# Side-chain replacements in a nanobody against a fungal DHBP synthase

How does a binder hold on to a surface where arginines and lysine sit beside prolines, leucines and exposed backbone? Charged tips need water or a polar partner, while the carbon-rich parts offer something to lean against. That is the problem at this site on 3,4-dihydroxy-2-butanone 4-phosphate (DHBP) synthase from Basidiomycota, an enzyme of riboflavin biosynthesis.

Target sequence: MSTSTSARTKKAPTRVRNTSAGHGHGATPPASTTSSSSATALATASASASASASSAPSTQGAEEHWQLDSIEDALVDIRRGEFVVVVDDMDRENEGDLIIAAHNISTEQMAWLIRHSSGYICICLPAQRLEELDIKMMVEDNQDKNKTAYTVTVDYRHGTTTGISAHDRALTAVKLTDPSSTAADFSRPGHLVPLRAVDGGVLARKGHTEASIDLCRLAGLPPAGIICELVKADDPMGSMARRDDCFKFARDWGLKMISIEQIEQYRKQKGL

Starting nanobody: EVQLVESGGGLVQAGGSLRLSCVASGITIEGIIMAWYRQPPGNERDWVATIAGDDTDYADSVKGRFTVSRDNAKNTLYLQMNSLEPEDTATYYCWDTYHWIWGQGTLVTVSS

Structure prediction before any mutation:
């Protein structure tokens, strides 16, 4: 069963450091050791004499199948410029975001993100950076249910065309993190959406915005994260991925999966 | 106003050592995450080392040779660089992960 073809995992694109050559989509993807979990769920649903035996074992098994990765392992991936899947509380949005450090995101990584997400790609920045670049809040009266702090959208002015392509959005993201960039280097509106992170990170607000900033800070990187919500794979209606869908996606693509609560607890434990 | 001022760079022969300092003002560095970066001539800034509380982490290229530390009483971050190699030639910057501020850096040149 664990043949290379059936166990193969797809691979999200990684950044190639210090070279312009060889930006290609690397190898992809494989198969599984997970056929037993599917068969077990069906067998358990049909077998049990207890009150919860039928489909309930699959619910219990789903919790046991959720293998959130450690924050330390996810930080290695963030530092390497790789994507991580981050899920929030089931009682909040019950969604997962793809998160990657913004400072060195590649065109290929942005293109991959566009294909596997809602496409409403945001860059999370501290309030100080937004003030330095004179990027203002999108509206004065924030009517978003979760109070996500959307700013006016931006495009980098130099070396871009319309601003919407994977190239242009990746360049805009990188230049938002570049200490040499000034407010005049960005046009408004644009096609990348900055979000203002609350000072204090996930300890102050338990959102993906703050989670991305915290992950970058904990990795020792510029505190700027690219986030976008996962959509359910292979759903022609484009529905949003829930926690189980996010876990499958992470396993299929070989990505780490963590939760916002894990980041919160990690920070509390470390005094960070 | 937050300022980070790097010093201690210079010309050193391969195999030698240098200790870089980063004096912070306008913030207290105790309890925040600090990092060292370097920018070789004509290249991107590369991460070198991070200190978070008592935990440290290093780029593979410098592990075992470089040590990051801090003196909270002096509000100063240090980078001890041993067994220097020509490829360590770069301008070195300290970085406060909470304040988007880079200093002028301090140039380290390692001659063969």

All structures and binding outcomes here come from computed models of the complex, with nothing measured. Residues are numbered sequentially along each chain, without an antibody numbering scheme. Each round modifies the best design so far, called the reference, and is compared with it. Replacements are always in the binder.

## Round 1: A52→F + W100→Q

A52 in CDR2 touches target L272. W100 in CDR3 lies across target L125, P126, R129, T177, P223 and A224.

Predicted binding is sharply reduced, and the starting design remains the reference. No reliable arrangement of the complex emerges. Trading a broad ring for a polar amide plausibly gives up nonpolar contact, but the bulkier F52 could also be responsible.

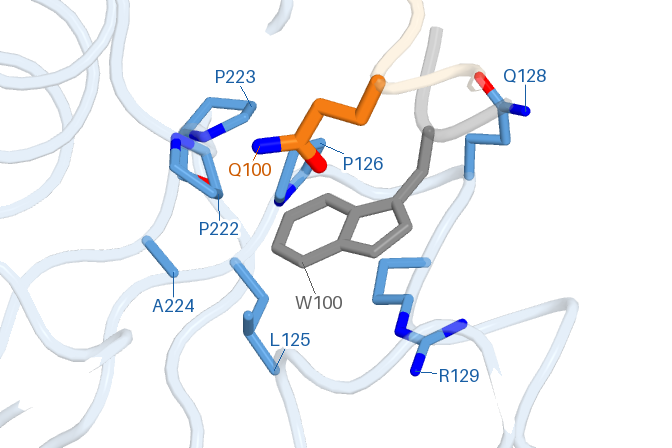
W100→Q laid onto the earlier pose near target P126, R129 and P223, with the old side chain gray, the new one orange and target residues blue. Each close-up shows one of several predicted models, with close polar atoms joined by dashes; the text goes by what most predictions agree on, which may be fewer bonds.

## Round 2: I33→P + T97→I

I33 in CDR1 rests against target L218 and L272. T97 in CDR3 contacts target R217 and G220, and its backbone hydrogen-bonds to R217.

By the model, this variant is far less likely to bind, and it cannot be placed with any certainty. Proline may distort CDR1, or isoleucine may crowd the target's backbone.

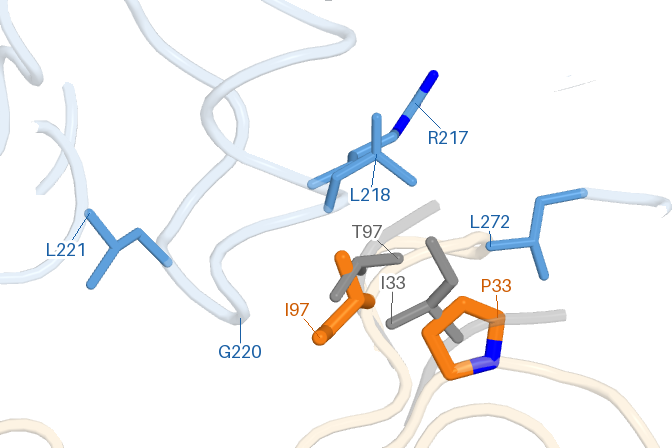
I33→P + T97→I beside target R217, L218, G220 and L272.

## Round 3: A35→S + D57→N

A35 in CDR1 only grazes target G220, while D57 in CDR2 forms a salt bridge with target R79.

Predicted binding is improved, and both replacements enter the reference. S35 hydrogen-bonds to the backbone of G220, and N57 stays against R79 without the charge pairing. The binder also shifts, bringing its Y37 against target P222 and its W47 against target L221.

Serine adds a hydroxyl with little extra bulk, which suits an exposed peptide group. That is an appealing explanation, although neither replacement is tested alone.

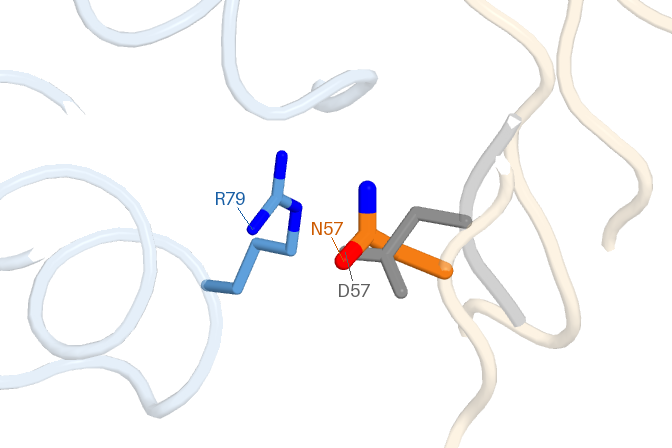
D57→N next to target R79.

## Round 4: T97→S + H99→R

T97 touches target G220 and makes its backbone hydrogen bond to R217. H99, also in CDR3, just brushes target Q128.

The model shows a large drop in binding. S97 keeps the hydrogen bond and leans on R217 but leaves G220, while R99 remains marginal to Q128. Elsewhere, binder D46 loses its salt bridge to target R17. The missing threonine methyl may matter, as may the added positive charge at an arginine-rich site.

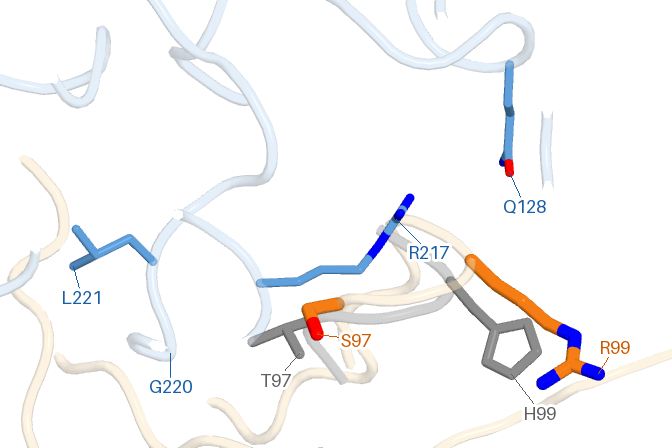
T97→S + H99→R near target Q128, R217 and G220.

## Round 5: Y98→W

Y98 in CDR3 lies against target R217, a residue whose flat, charged end generally pairs well with aromatic rings.

Predicted binding is reduced. W98 still meets R217, but the binder shifts and its D46 no longer pairs with target R17. Accommodating the larger ring may cost contacts elsewhere.

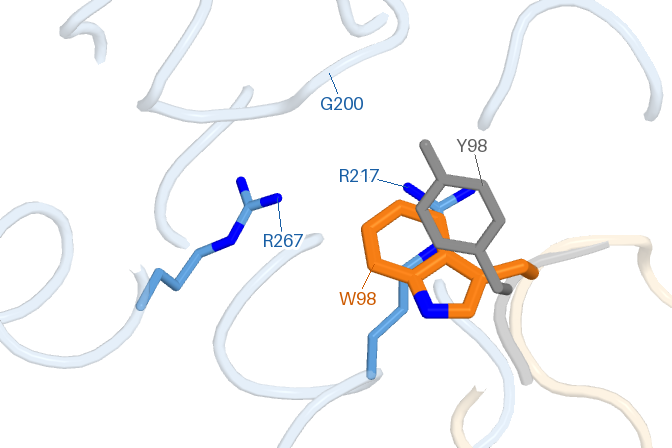
Y98→W with target G200, R217 and R267.

## Round 6: T50→Q + T97→Y

T50 in CDR2 and T97 both touch target G220, and T97 also has its backbone bond to R217.

Binding becomes much less likely in the model, which finds no dependable way to seat the nanobody. Glycine allows a very close approach, so there may be no room for one or both of these larger side chains.

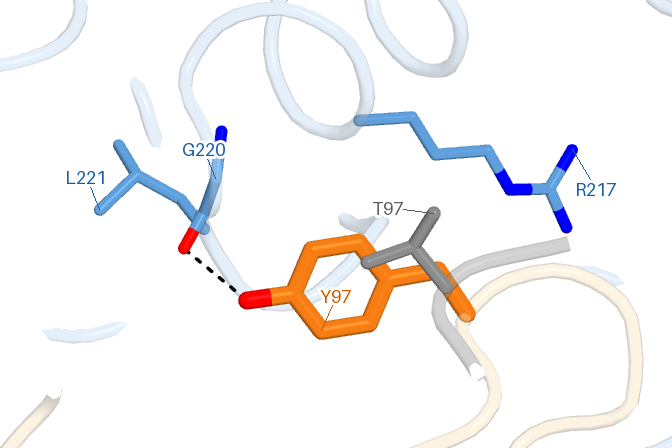
T97→Y beside target R217, G220 and L221.

## Round 7: N57→S

N57 rests against target R79.

Predicted binding is essentially unchanged, so the reference keeps N57. The shorter serine hardly reaches R79, which suggests that this particular contact contributes little.

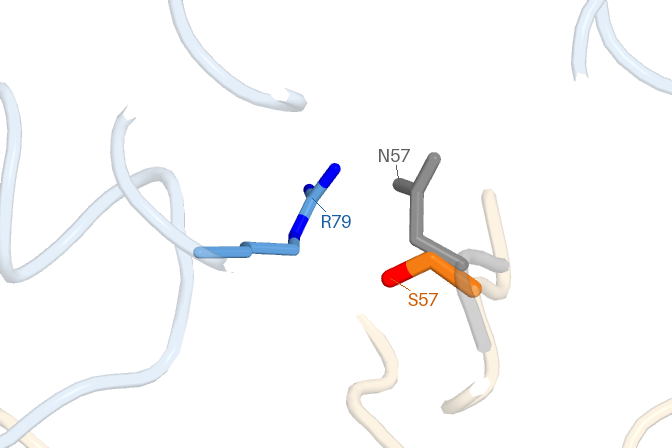
N57→S next to target R79.

## Round 8: S35→H + Y98→H

S35 hydrogen-bonds to the backbone of target G220, and Y98 lies against target R217.

This pair greatly reduces predicted binding and leaves the binder's position unresolved. Histidine may be too large for the space at 35, or a poorer partner than tyrosine for the arginine. The two effects cannot be separated.

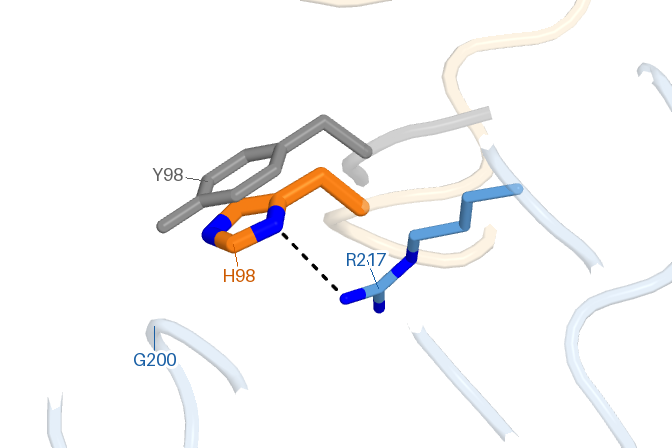
Y98→H near target G200 and R217.

## Round 9: W100→E

In the current reference, W100 covers target P126, R129, T177, P222, P223 and A224.

The variant is far less likely to bind, by the model, and yields no trustworthy complex. Glutamate might seem a natural partner for R129, but much of this patch is nonpolar. A carboxylate is costly to strip of water and probably cannot substitute for a ring against the prolines.

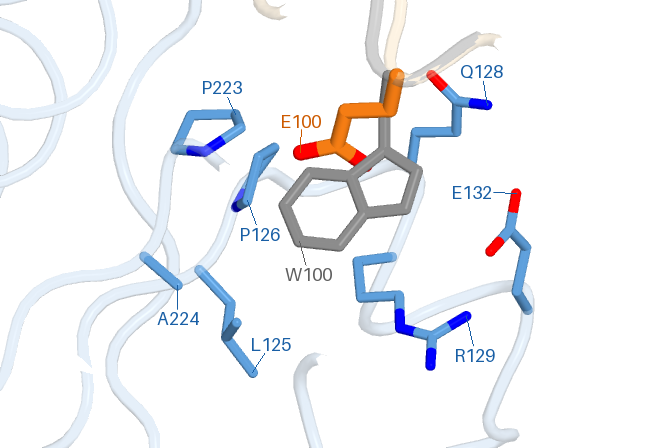
W100→E laid onto the earlier pose among target P126, R129, E132 and P223.

## Round 10: T97→Y + H99→D

T97 sits against target G220 with its backbone bonded to R217, while H99 makes only glancing contact with target Q128.

Predicted binding falls steeply, with no credible placement of the binder. Both variants containing Y97 behave this way, which points toward crowding at 97, though each carries a second replacement.

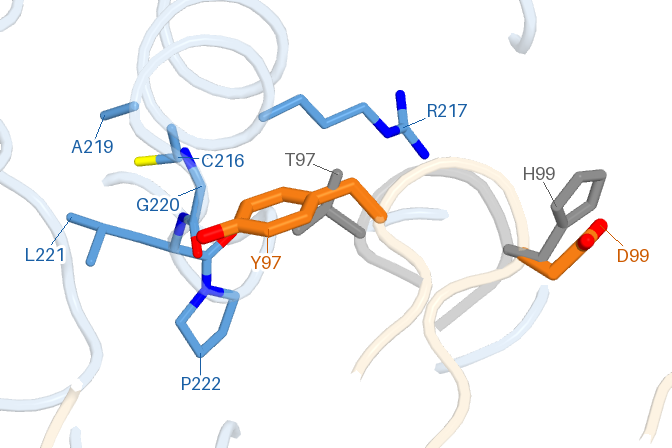
T97→Y + H99→D laid onto the earlier pose, with target R217, G220, L221 and P222.

## Round 11: W100→F

W100 spans the target patch formed by P126, R129, T177, P222, P223 and A224.

Predicted binding is greatly improved, and F100 is carried into the reference. It keeps P126, R129, T177 and P223 while giving up P222 and A224. Binder Y37 also loses contact with P222.

The contacts alone do not explain the gain. One possibility is that phenylalanine preserves the flat, nonpolar face that glutamine and glutamate lack, while fitting more comfortably than tryptophan.

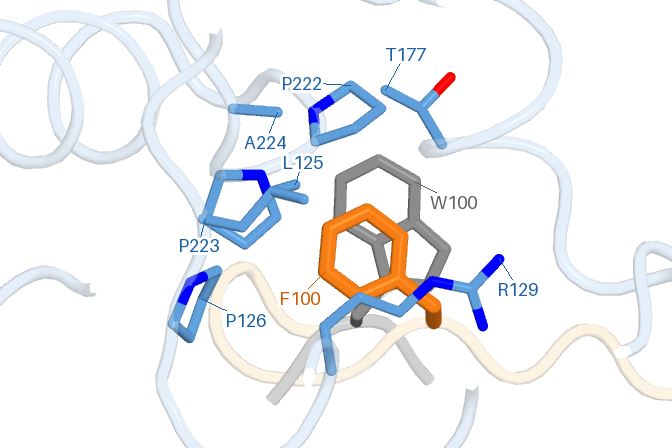
W100→F, with the old binder laid onto the new pose, near target P126, R129, T177 and P223.

## Round 12: D55→S + F100→V

D55 in CDR2 forms a salt bridge with target K270. F100 contacts target P126, R129, T177 and P223.

The model makes binding far less likely. S55 scarcely touches K270, V100 retains only P223, and binder T97 loses its backbone bond to target R217. Valine is hydrophobic but seems too short to span the patch, although the lost salt bridge could also contribute.

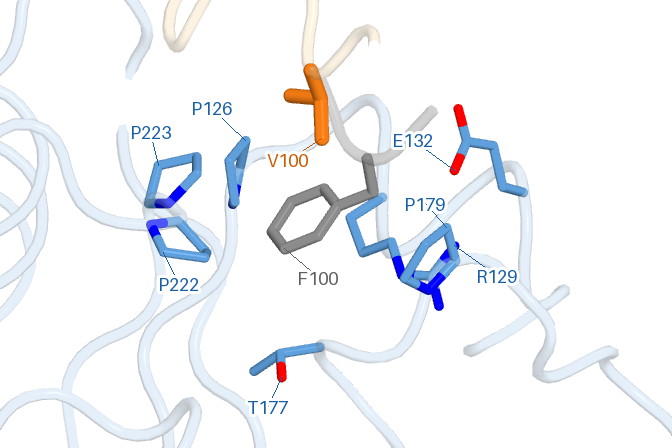
F100→V among target P126, R129, T177 and P223.

## Round 13: D55→T

Here only D55, the salt-bridge partner of target K270, is replaced.

Predicted binding stays about level, and the reference keeps D55. T55 has little contact with K270, while binder A52 settles against target L272. The salt bridge appears dispensable, or at least easily compensated. That makes V100 the likelier cause of the drop in round 12, though serine and threonine need not behave identically.

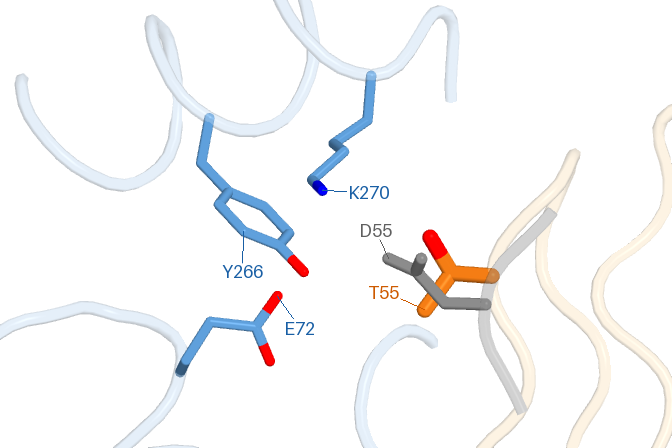
D55→T near target Y266 and K270.

## Round 14: A52→P + Y98→L

A52 is now only at the fringe of target L272, and Y98 lies against target R217.

Predicted binding is reduced. P52 meets L272 and the backbone of binder T56 hydrogen-bonds to target R79, but L98 merely skims target R217 and P223. Binder D55, N57 and T97 lose, respectively, the K270 salt bridge, the R79 contact and the hydrogen bond to R217. Proline may reshape CDR2, or losing the ring may loosen CDR3.

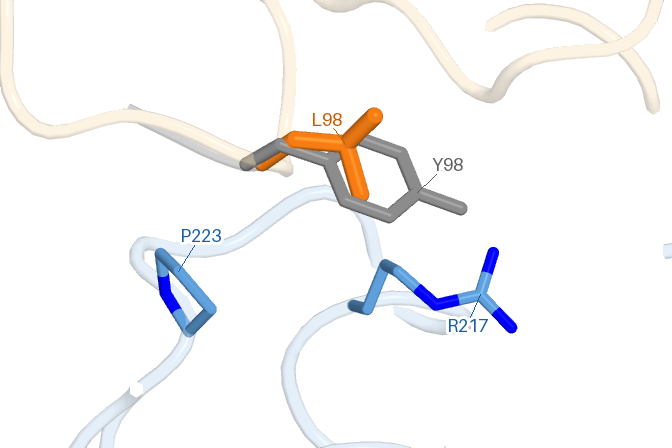
Y98→L beside target R217 and P223.

## The resulting design

The best design overall is the round 11 reference, carrying A35→S + D57→N + W100→F. Its modelled interface is confident, and its predicted binding is much improved over the start.

Final sequence: EVQLVESGGGLVQAGGSLRLSCVASGITIEGIIMSWYRQPPGNERDWVATIAGDDTNYADSVKGRFTVSRDNAKNTLYLQMNSLEPEDTATYYCWDTYHFIWGQGTLVTVSS

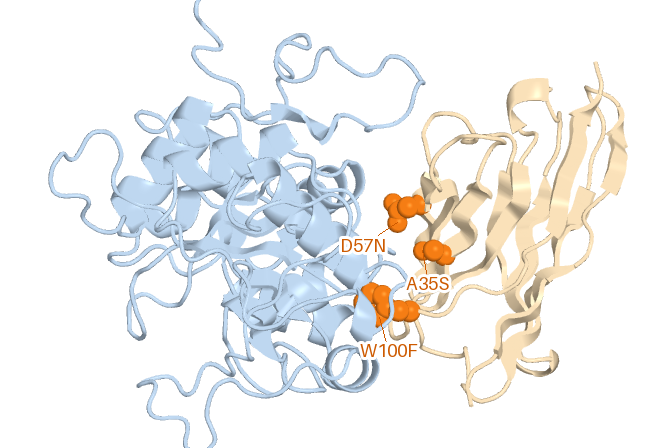
The whole final complex, with the target pale blue, the binder pale orange and side chains that differ from the start as orange spheres.

## What this target wants from a binder

The predictions most clearly favor an aromatic ring at binder position 100, against target P126, R129, T177 and P223. Phenylalanine does much better than tryptophan. Glutamate does badly, as do the paired variants containing glutamine or valine.

Around target G220, they favor small polar side chains at binder S35, T50 and T97, with S35 and framework Y37 hydrogen-bonding to the target's backbone. Avoid bulk at 35, 50 and 97, and be wary of trimming T97, bearing in mind that this evidence comes from paired replacements. Against target R217, they favor keeping Y98, which outperforms tryptophan, along with the backbone bond from T97.

Binder positions 55 and 57 look more forgiving, accepting threonine and serine respectively. Binder I33, W47, W95 and W102 supply further packing, while E44 and D46 pair with target R15 and R17, but none is tested alone. Overall, the models favor a close, well-sized fit over simply adding bulk or charge.